Substitutions in a minibinder designed against a MarR family regulator

The target is a DNA-binding transcriptional regulator of the MarR family from Clostridia.

Target sequence: MKITAMELEQEVYRFADSIKDLLSPEIWENILLDCSKNEMFVLWLLYRQKEANMSQIAEYIHVPLNTATGIIARMEKRALVIRERSTEDKRIVTIQLAEQGMAQMQAAIREFSYYGTQVYEAFTEEEMELFYRMIQKLMEIMRQERKTDTGKPKIKKITIE

Starting minibinder sequence: QDDARTLAYLILSALGSFAAYLYAERAFKRIAEDGGGGDEEEEEEVEEALVSTFERTISNLFDLYDHLYDDQ

Here is the predicted structure of the unmutated complex.
Amino acid sequence: MKITAMELEQEVYRFADSIKDLLSPEIWENILLDCSKNEMFVLWLLYRQKEANMSQIAEYIHVPLNTATGIIARMEKRALVIRERSTEDKRIVTIQLAEQGMAQMQAAIREFSYYGTQVYEAFTEEEMELFYRMIQKLMEIMRQERKTDTGKPKIKKITIE
Amino acid sequence: QDDARTLAYLILSALGSFAAYLYAERAFKRIAEDGGGGDEEEEEEVEEALVSTFERTISNLFDLYDHLYDDQ
Repeated sequence: MKITAMELEQEVYRFADSIKDLLSPEIWENILLDCSKNEMFVLWLLYRQKEANMSQIAEYIHVPLNTATGIIARMEKRALVIRERSTEDKRIVTIQLAEQGMAQMQAAIREFSYYGTQVYEAFTEEEMELFYRMIQKLMEIMRQERKTDTGKPKIKKITIE
Repeated sequence: QDDARTLAYLILSALGSFAAYLYAERAFKRIAEDGGGGDEEEEEEVEEALVSTFERTISNLFDLYDHLYDDQ
């Protein structure tokens, strides 16, 4: 059975509409919050490392230093981050998560884990492996210019670029 | 059109990175249930995979959300 390019295009839009119907704005806010991508990754960095200086932040999110300074200033105003003496070297001041920033990261991780558990319990390991391989193959077909790591289902080969 | 292709790519990217994350999480749980008495290199690789697939999934979700709900 053949599908025309127009029919395939319409199926993509139908699938996107289904995603919008199934995933309410509230669910998106629980995962992504009122944070920009850069702000979310600052929170993530500080969550993993506990602290970072401005240069480390700028490098991690790939922005100039003065841009990172502006982002941090805005996050400070929202009480997401604070400046404190380093736990490793009390002579220096670093950027660290404030209580509200920690709460936001914990909420995002909690939501991520909830859906992960639901999927994990609904599917067998064989089904998940097949799904993973099918998705990687489709992405490779769609992405002409990039060669990602292979779609091998082993843990040591699950690095996706 | 190119817009539909972009949307399909964003959807597949989000699904693919999430699937990779779930695979890493299963491996992590297996190691934890075995008491972690195994290969230190395998544990480190699993942890790196967990972190990287989480980061990739979050990035893909932002891109998908922006495309679905944004922004004329």

All structures and effects on binding described here are computational predictions, not measurements.

1. Arg26→Lys alters a residue in the binder's first helix that rests against target Tyr120 and hydrogen-bonds to the backbone of Tyr120 and Phe123. If it is introduced, the predicted verdict for binding is little change, so the starting design remains the template, the best design so far. Lys26 forms a salt bridge with target Glu125, which may offset the lost hydrogen bonds.

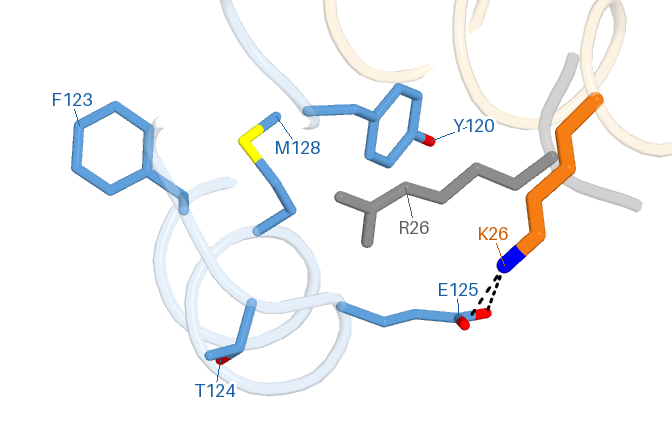
Arg26→Lys near target Tyr120, Phe123 and Glu125, with the old side chain in gray, the new one in orange and target residues in blue. In every panel, a dashed line is a polar contact in that particular model; the description keeps to bonds found in a majority of the models.

2. Glu55→Gln removes a charge from the binder's second helix. The glutamate lies against target Phe41, Trp44 and Tyr60, hydrogen-bonds to Trp44 and Tyr60, and forms a salt bridge with Arg48. The variant is predicted to bind far worse and is set aside. Its placement on the target is too uncertain to assign contacts. Since glutamine is nearly the same shape, the result suggests that the negative charge matters.

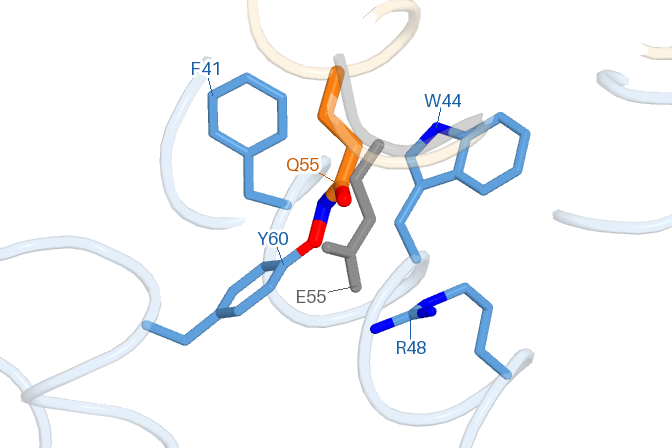
Glu55→Gln with target Phe41, Trp44, Arg48 and Tyr60.

3. Arg5→Tyr/Gly16→Lys/Val51→Ile/Tyr65→Lys changes both binder helices. In the first, Arg5 only grazes target Met142 and Gln144, and Gly16 scarcely reaches target Tyr132, Ile135, Gln136 and Met139. In the second, Val51 meets target Trp44 and Arg48, and Tyr65 meets target Trp28 and Leu32. In predicted binding the variant outperforms the template, which it replaces. Tyr5 packs against target Tyr13 and Met142, Lys16 lies along the residues that glycine hardly reached, Ile51 keeps valine's partners, and Lys65 retains only Trp28. Fuller packing at positions 5 and 16 is a plausible cause, but no substitution can be credited individually.

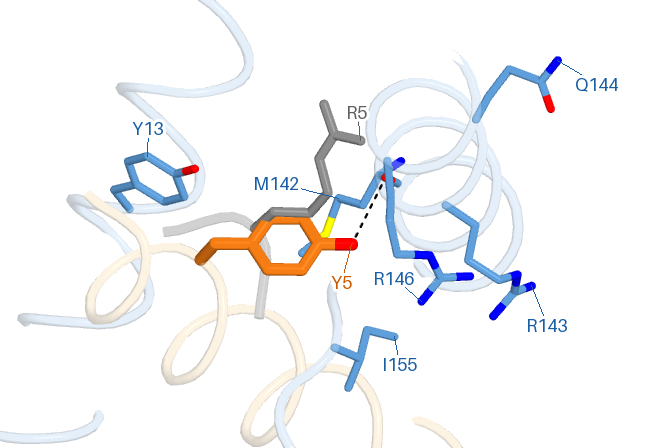
Arg5→Tyr with target Tyr13, Met142, Gln144 and Arg146.

4. Phe62→Ile replaces a ring on the binder's second helix that contacts target Leu32, Cys35, Ser36, Lys37 and Met40. Versus the template, the variant is predicted to be the weaker binder, and Phe62 stays. Ile62 reaches only Lys37 and Met40, so the shorter, branched side chain seems unable to span this patch.

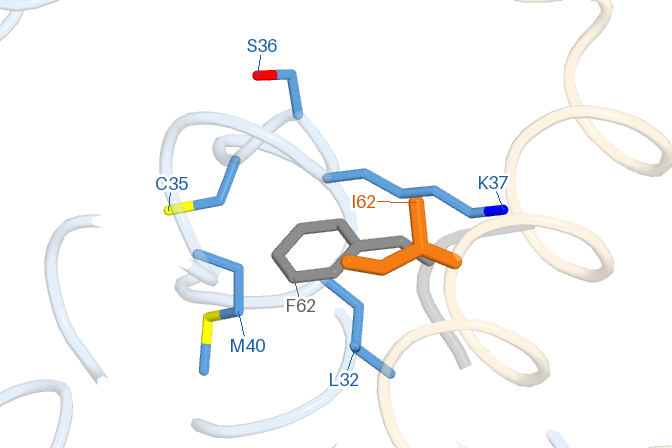
Phe62→Ile with target Leu32, Cys35, Ser36, Lys37 and Met40.

5. Leu61→Tyr alters the neighbouring binder residue, which sits against target Trp28 and Leu32. Relative to the template, it is expected to be detrimental to binding and is not kept. Tyr61 has the same partners, so its contacts do not explain the result. A bulkier ring with a polar hydroxyl may fit this hydrophobic site less comfortably.

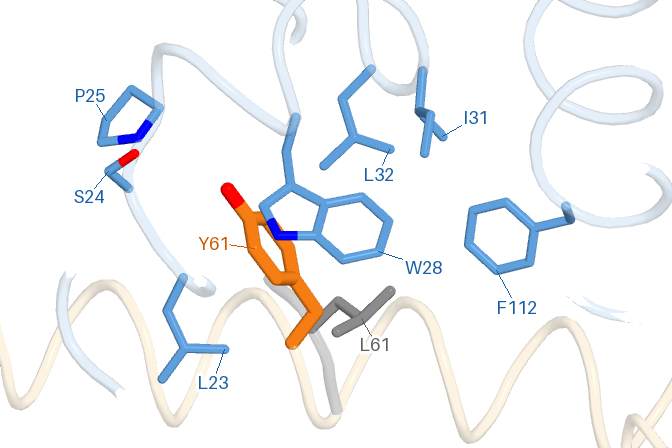
Leu61→Tyr with target Trp28, Ile31, Leu32 and Phe112.

6. Glu55→Pro replaces the binder glutamate that pairs with target Arg48 and hydrogen-bonds to Trp44 and Tyr60. Under this variant, the modelled interaction is disfavoured, and the template stands. Pro55 still touches target Phe41 and Trp44 but makes none of those polar bonds. Their loss is the likely cause, and proline may also strain the helix.

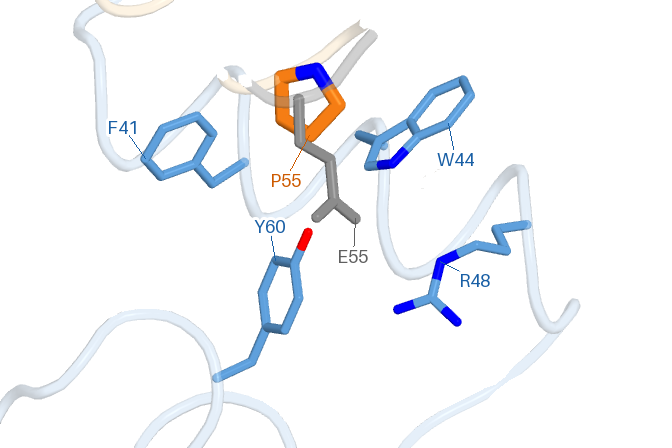
Glu55→Pro beside target Phe41, Trp44, Arg48 and Tyr60.

7. Ala19→Leu enlarges a side chain on the binder's first helix that touches target Tyr132. If it is introduced, the computed verdict for binding is improvement, and it joins the template. Leu19 reaches target Phe131 as well as Tyr132, while binder Leu22 gains packing and a backbone hydrogen bond with target Tyr120. Leucine probably covers aromatic surface that a methyl group leaves open.

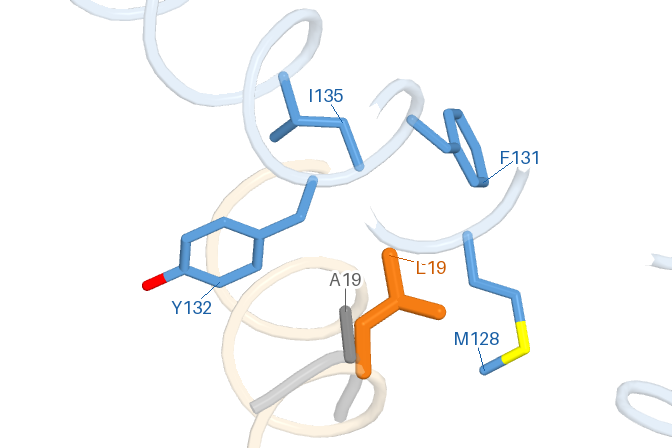
Ala19→Leu with target Met128, Phe131, Tyr132 and Ile135.

8. Ala8→Val adds bulk early in the binder's first helix, where alanine lies against target Tyr13. The variant is predicted to bind about equally well, so Ala8 is retained. Val8 contacts target Met142 instead, apparently trading one modest contact for another of similar worth.

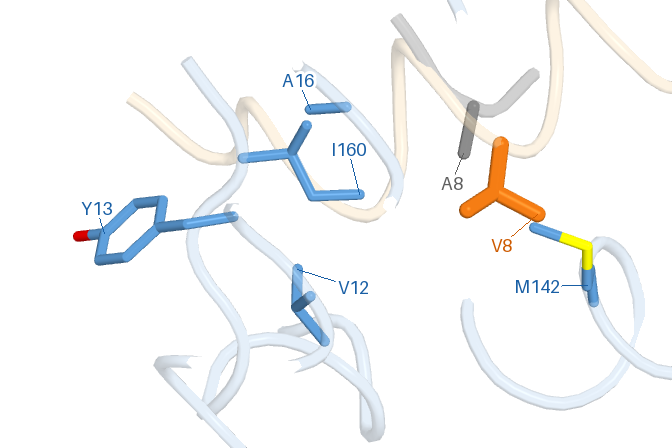
Ala8→Val with target Val12, Tyr13, Ala16 and Met142.

9. Tyr23→Arg replaces a first-helix binder residue that rests on target Met128 and hydrogen-bonds to the backbone of Met128 and Glu129. The variant's computed binding parallels that of the template, which is unchanged. Arg23 only brushes target Glu129 and Tyr132, suggesting that the tyrosine's contacts contribute little.

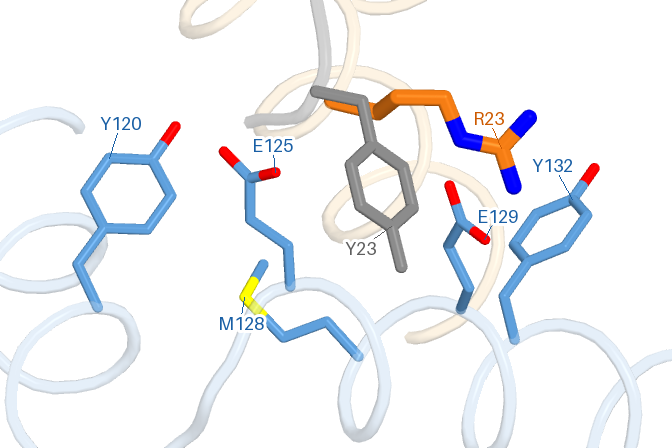
Tyr23→Arg with target Met128, Glu129 and Tyr132.

10. Asp2→Ser/Leu12→Phe/Arg26→Asp/Leu61→Tyr spans the binder's N-terminal loop and both helices. In the current template, Asp2 forms a salt bridge with target Arg146, and Leu12 meets target Ile135 and Met139. Arg26 touches target Tyr120 and pairs with Glu125, while Leu61 contacts target Trp28, Leu32 and Phe112. Versus the template, the variant is expected to be the weaker binder and is dropped. Ser2 has no stable partner, Phe12 lies against target Leu138, Met139 and Met142, Asp26 brings a like charge near Glu125, and Tyr61 loses Leu32. Lost salt bridges and repulsion may contribute, but Leu61→Tyr is already unfavourable alone in step 5, so the role of the others is unresolved.

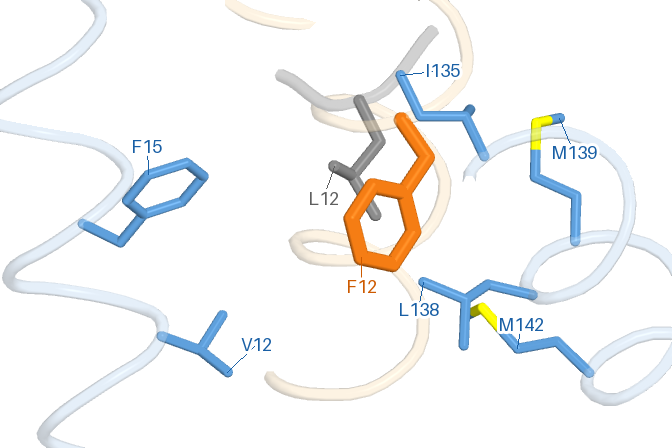
Leu12→Phe with target Ile135, Leu138, Met139 and Met142.

11. Glu55→Arg reverses the charge of the binder residue that engages target Phe41, Trp44, Arg48 and Tyr60. Under this variant, interaction with the target is predicted to be disfavoured, and Glu55 stays. Arg55 touches Phe41 and Tyr60 without the hydrogen bonds or salt bridge. Glutamine, proline and arginine together point to a need for the carboxylate, although the contacts do not explain why glutamine fares worst.

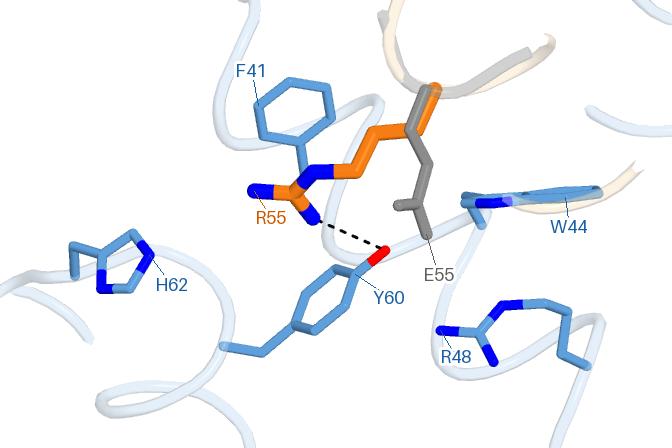
Glu55→Arg among target Phe41, Trp44, Arg48 and Tyr60.

12. Asp2→Tyr/Tyr5→Asp/Arg30→Lys/Phe62→Trp alters both charged and aromatic binder residues. Asp2 and Arg30 form salt bridges with target Arg146 and Glu125, respectively. Tyr5 contacts target Tyr13, Met142 and Arg146, and Phe62 covers the target patch between Leu32 and Met40. Under this variant, the computed interaction is disfavoured, and nothing is carried forward. Tyr2 and Asp5 merely graze the target, and Lys30 makes no lasting contact. Trp62, however, adds target Ile31 and a hydrogen bond to the Cys35 backbone. Losses at the other positions may dominate, but the tryptophan's own effect is not isolated.

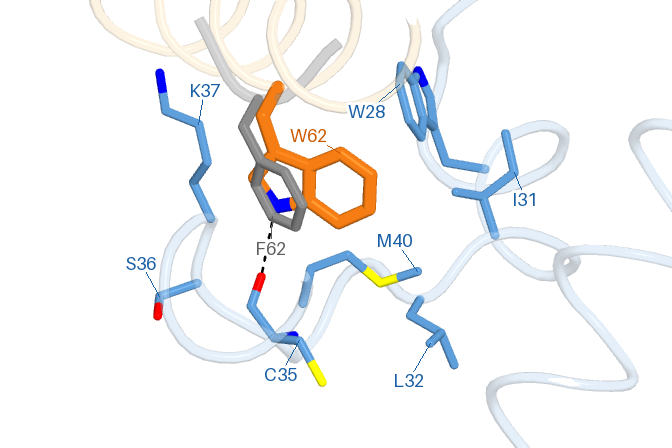
Phe62→Trp with target Ile31, Leu32, Cys35, Lys37 and Met40.

13. Leu7→Phe places a ring on the binder's first helix, where leucine touches target Lys20. If it is introduced, the predicted verdict for binding is no appreciable change, and Leu7 remains. Phe7 keeps Lys20 and adds target Ala16, so extra contact here seems to be worth little.

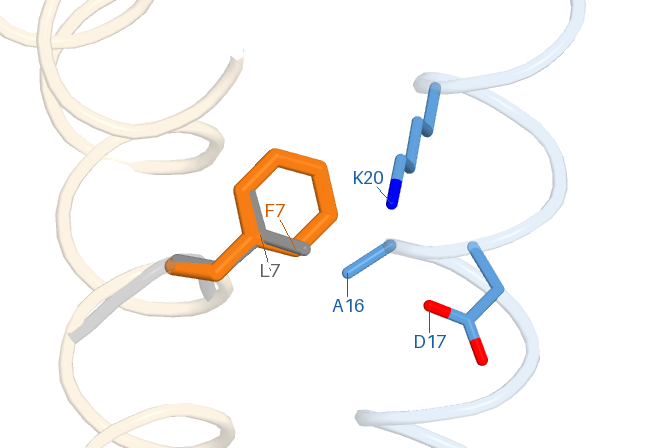
Leu7→Phe with target Ala16, Asp17 and Lys20.

14. Leu22→Ser shortens a side chain on the binder's first helix that contacts target Gly116, Val119, Tyr120 and Met128. The variant is predicted to bind better and becomes the template. Ser22 touches only Tyr120, and binder Arg26 loses its salt bridge with target Glu125, so these contacts do not explain the gain. Nearby, binder Leu15 gains target Ile135, binder Phe18 gains target Gly116, and the backbone hydrogen bond with Tyr120 passes from position 22 to binder Leu19. The smaller residue may let the helix settle more favourably.

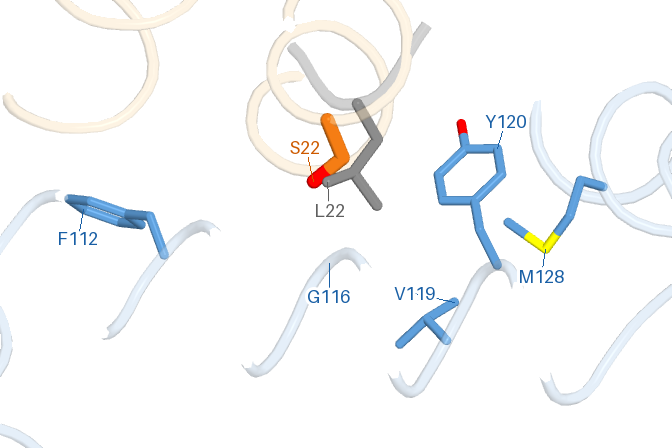
Binder Leu22→Ser with target Gly116, Val119, Tyr120 and Met128.

15. Leu15→Lys introduces a charge midway along the binder's first helix, where leucine sits among target Phe15, Phe131 and Ile135. In modelled binding the variant underperforms the template by a wide margin and is discarded. The binder shifts on the target, and Lys15 lies against target Leu22 and Met128 instead. The cost of burying a charge in a hydrophobic site probably drives this displacement.

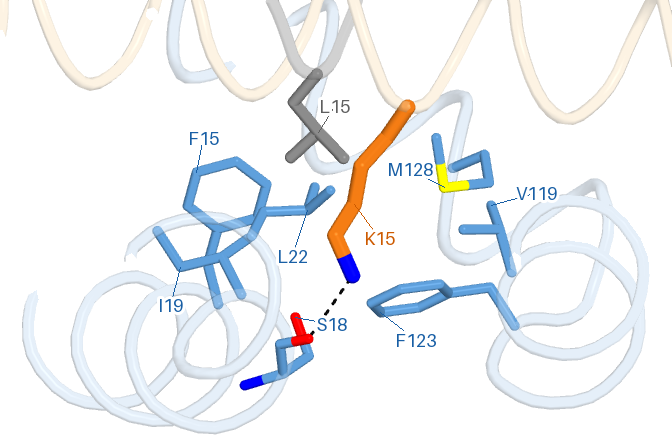
Binder Leu15→Lys with target Phe15, Ile19, Leu22 and Met128.

16. Phe62→Leu substitutes an aliphatic side chain for the binder ring that contacts target Leu32, Cys35, Ser36, Lys37 and Met40. Versus the template, the variant is computed to be the weaker binder and is not adopted. Leu62 keeps Leu32, Lys37 and Met40 but, like isoleucine, misses the target loop residues Cys35 and Ser36. The site appears to need the ring's reach as well as its hydrophobicity.

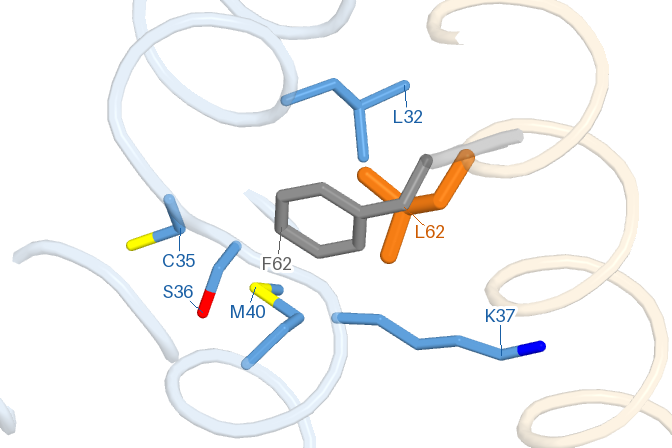
Phe62→Leu beside target Leu32, Cys35, Ser36, Lys37 and Met40.

The best design is the template from step 14, which carries Arg5→Tyr/Gly16→Lys/Ala19→Leu/Leu22→Ser/Val51→Ile/Tyr65→Lys. Its predicted binding is far better than that of the starting design, and its interface is modelled with confidence.

Final minibinder sequence: QDDAYTLAYLILSALKSFLAYSYAERAFKRIAEDGGGGDEEEEEEVEEALISTFERTISNLFDLKDHLYDDQ

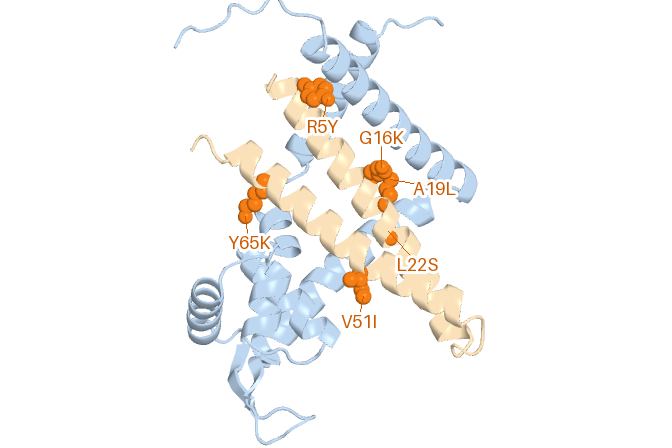
The whole final complex, with the target in pale blue, the binder in pale orange and side chains that differ from the start as orange spheres.

The predictions favour a binder whose two helices present a largely hydrophobic face with a well-placed acidic residue. On the second helix, they favour glutamate at position 55, facing target Arg48, Trp44 and Tyr60, and phenylalanine at 62, reaching the target loop at Cys35 and Ser36. Leucine is preferred to tyrosine at 61, against target Trp28 and Leu32. Binder Phe54 and Ile58 also pack around target Phe112, although neither is varied.

On the first helix, the predictions favour leucines at 15 and 19, near target Phe131, and the small serine over leucine at 22, beside target Tyr120. Binder Tyr5 and Lys16 extend the packing but are supported only as a group with Ile51 and Lys65. Positions 7, 8, 23 and 26 tolerate the single substitutions tried without a predicted gain. The changes to avoid are a charge at 15, loss of the carboxylate at 55, tyrosine at 61 and a smaller aliphatic side chain at 62.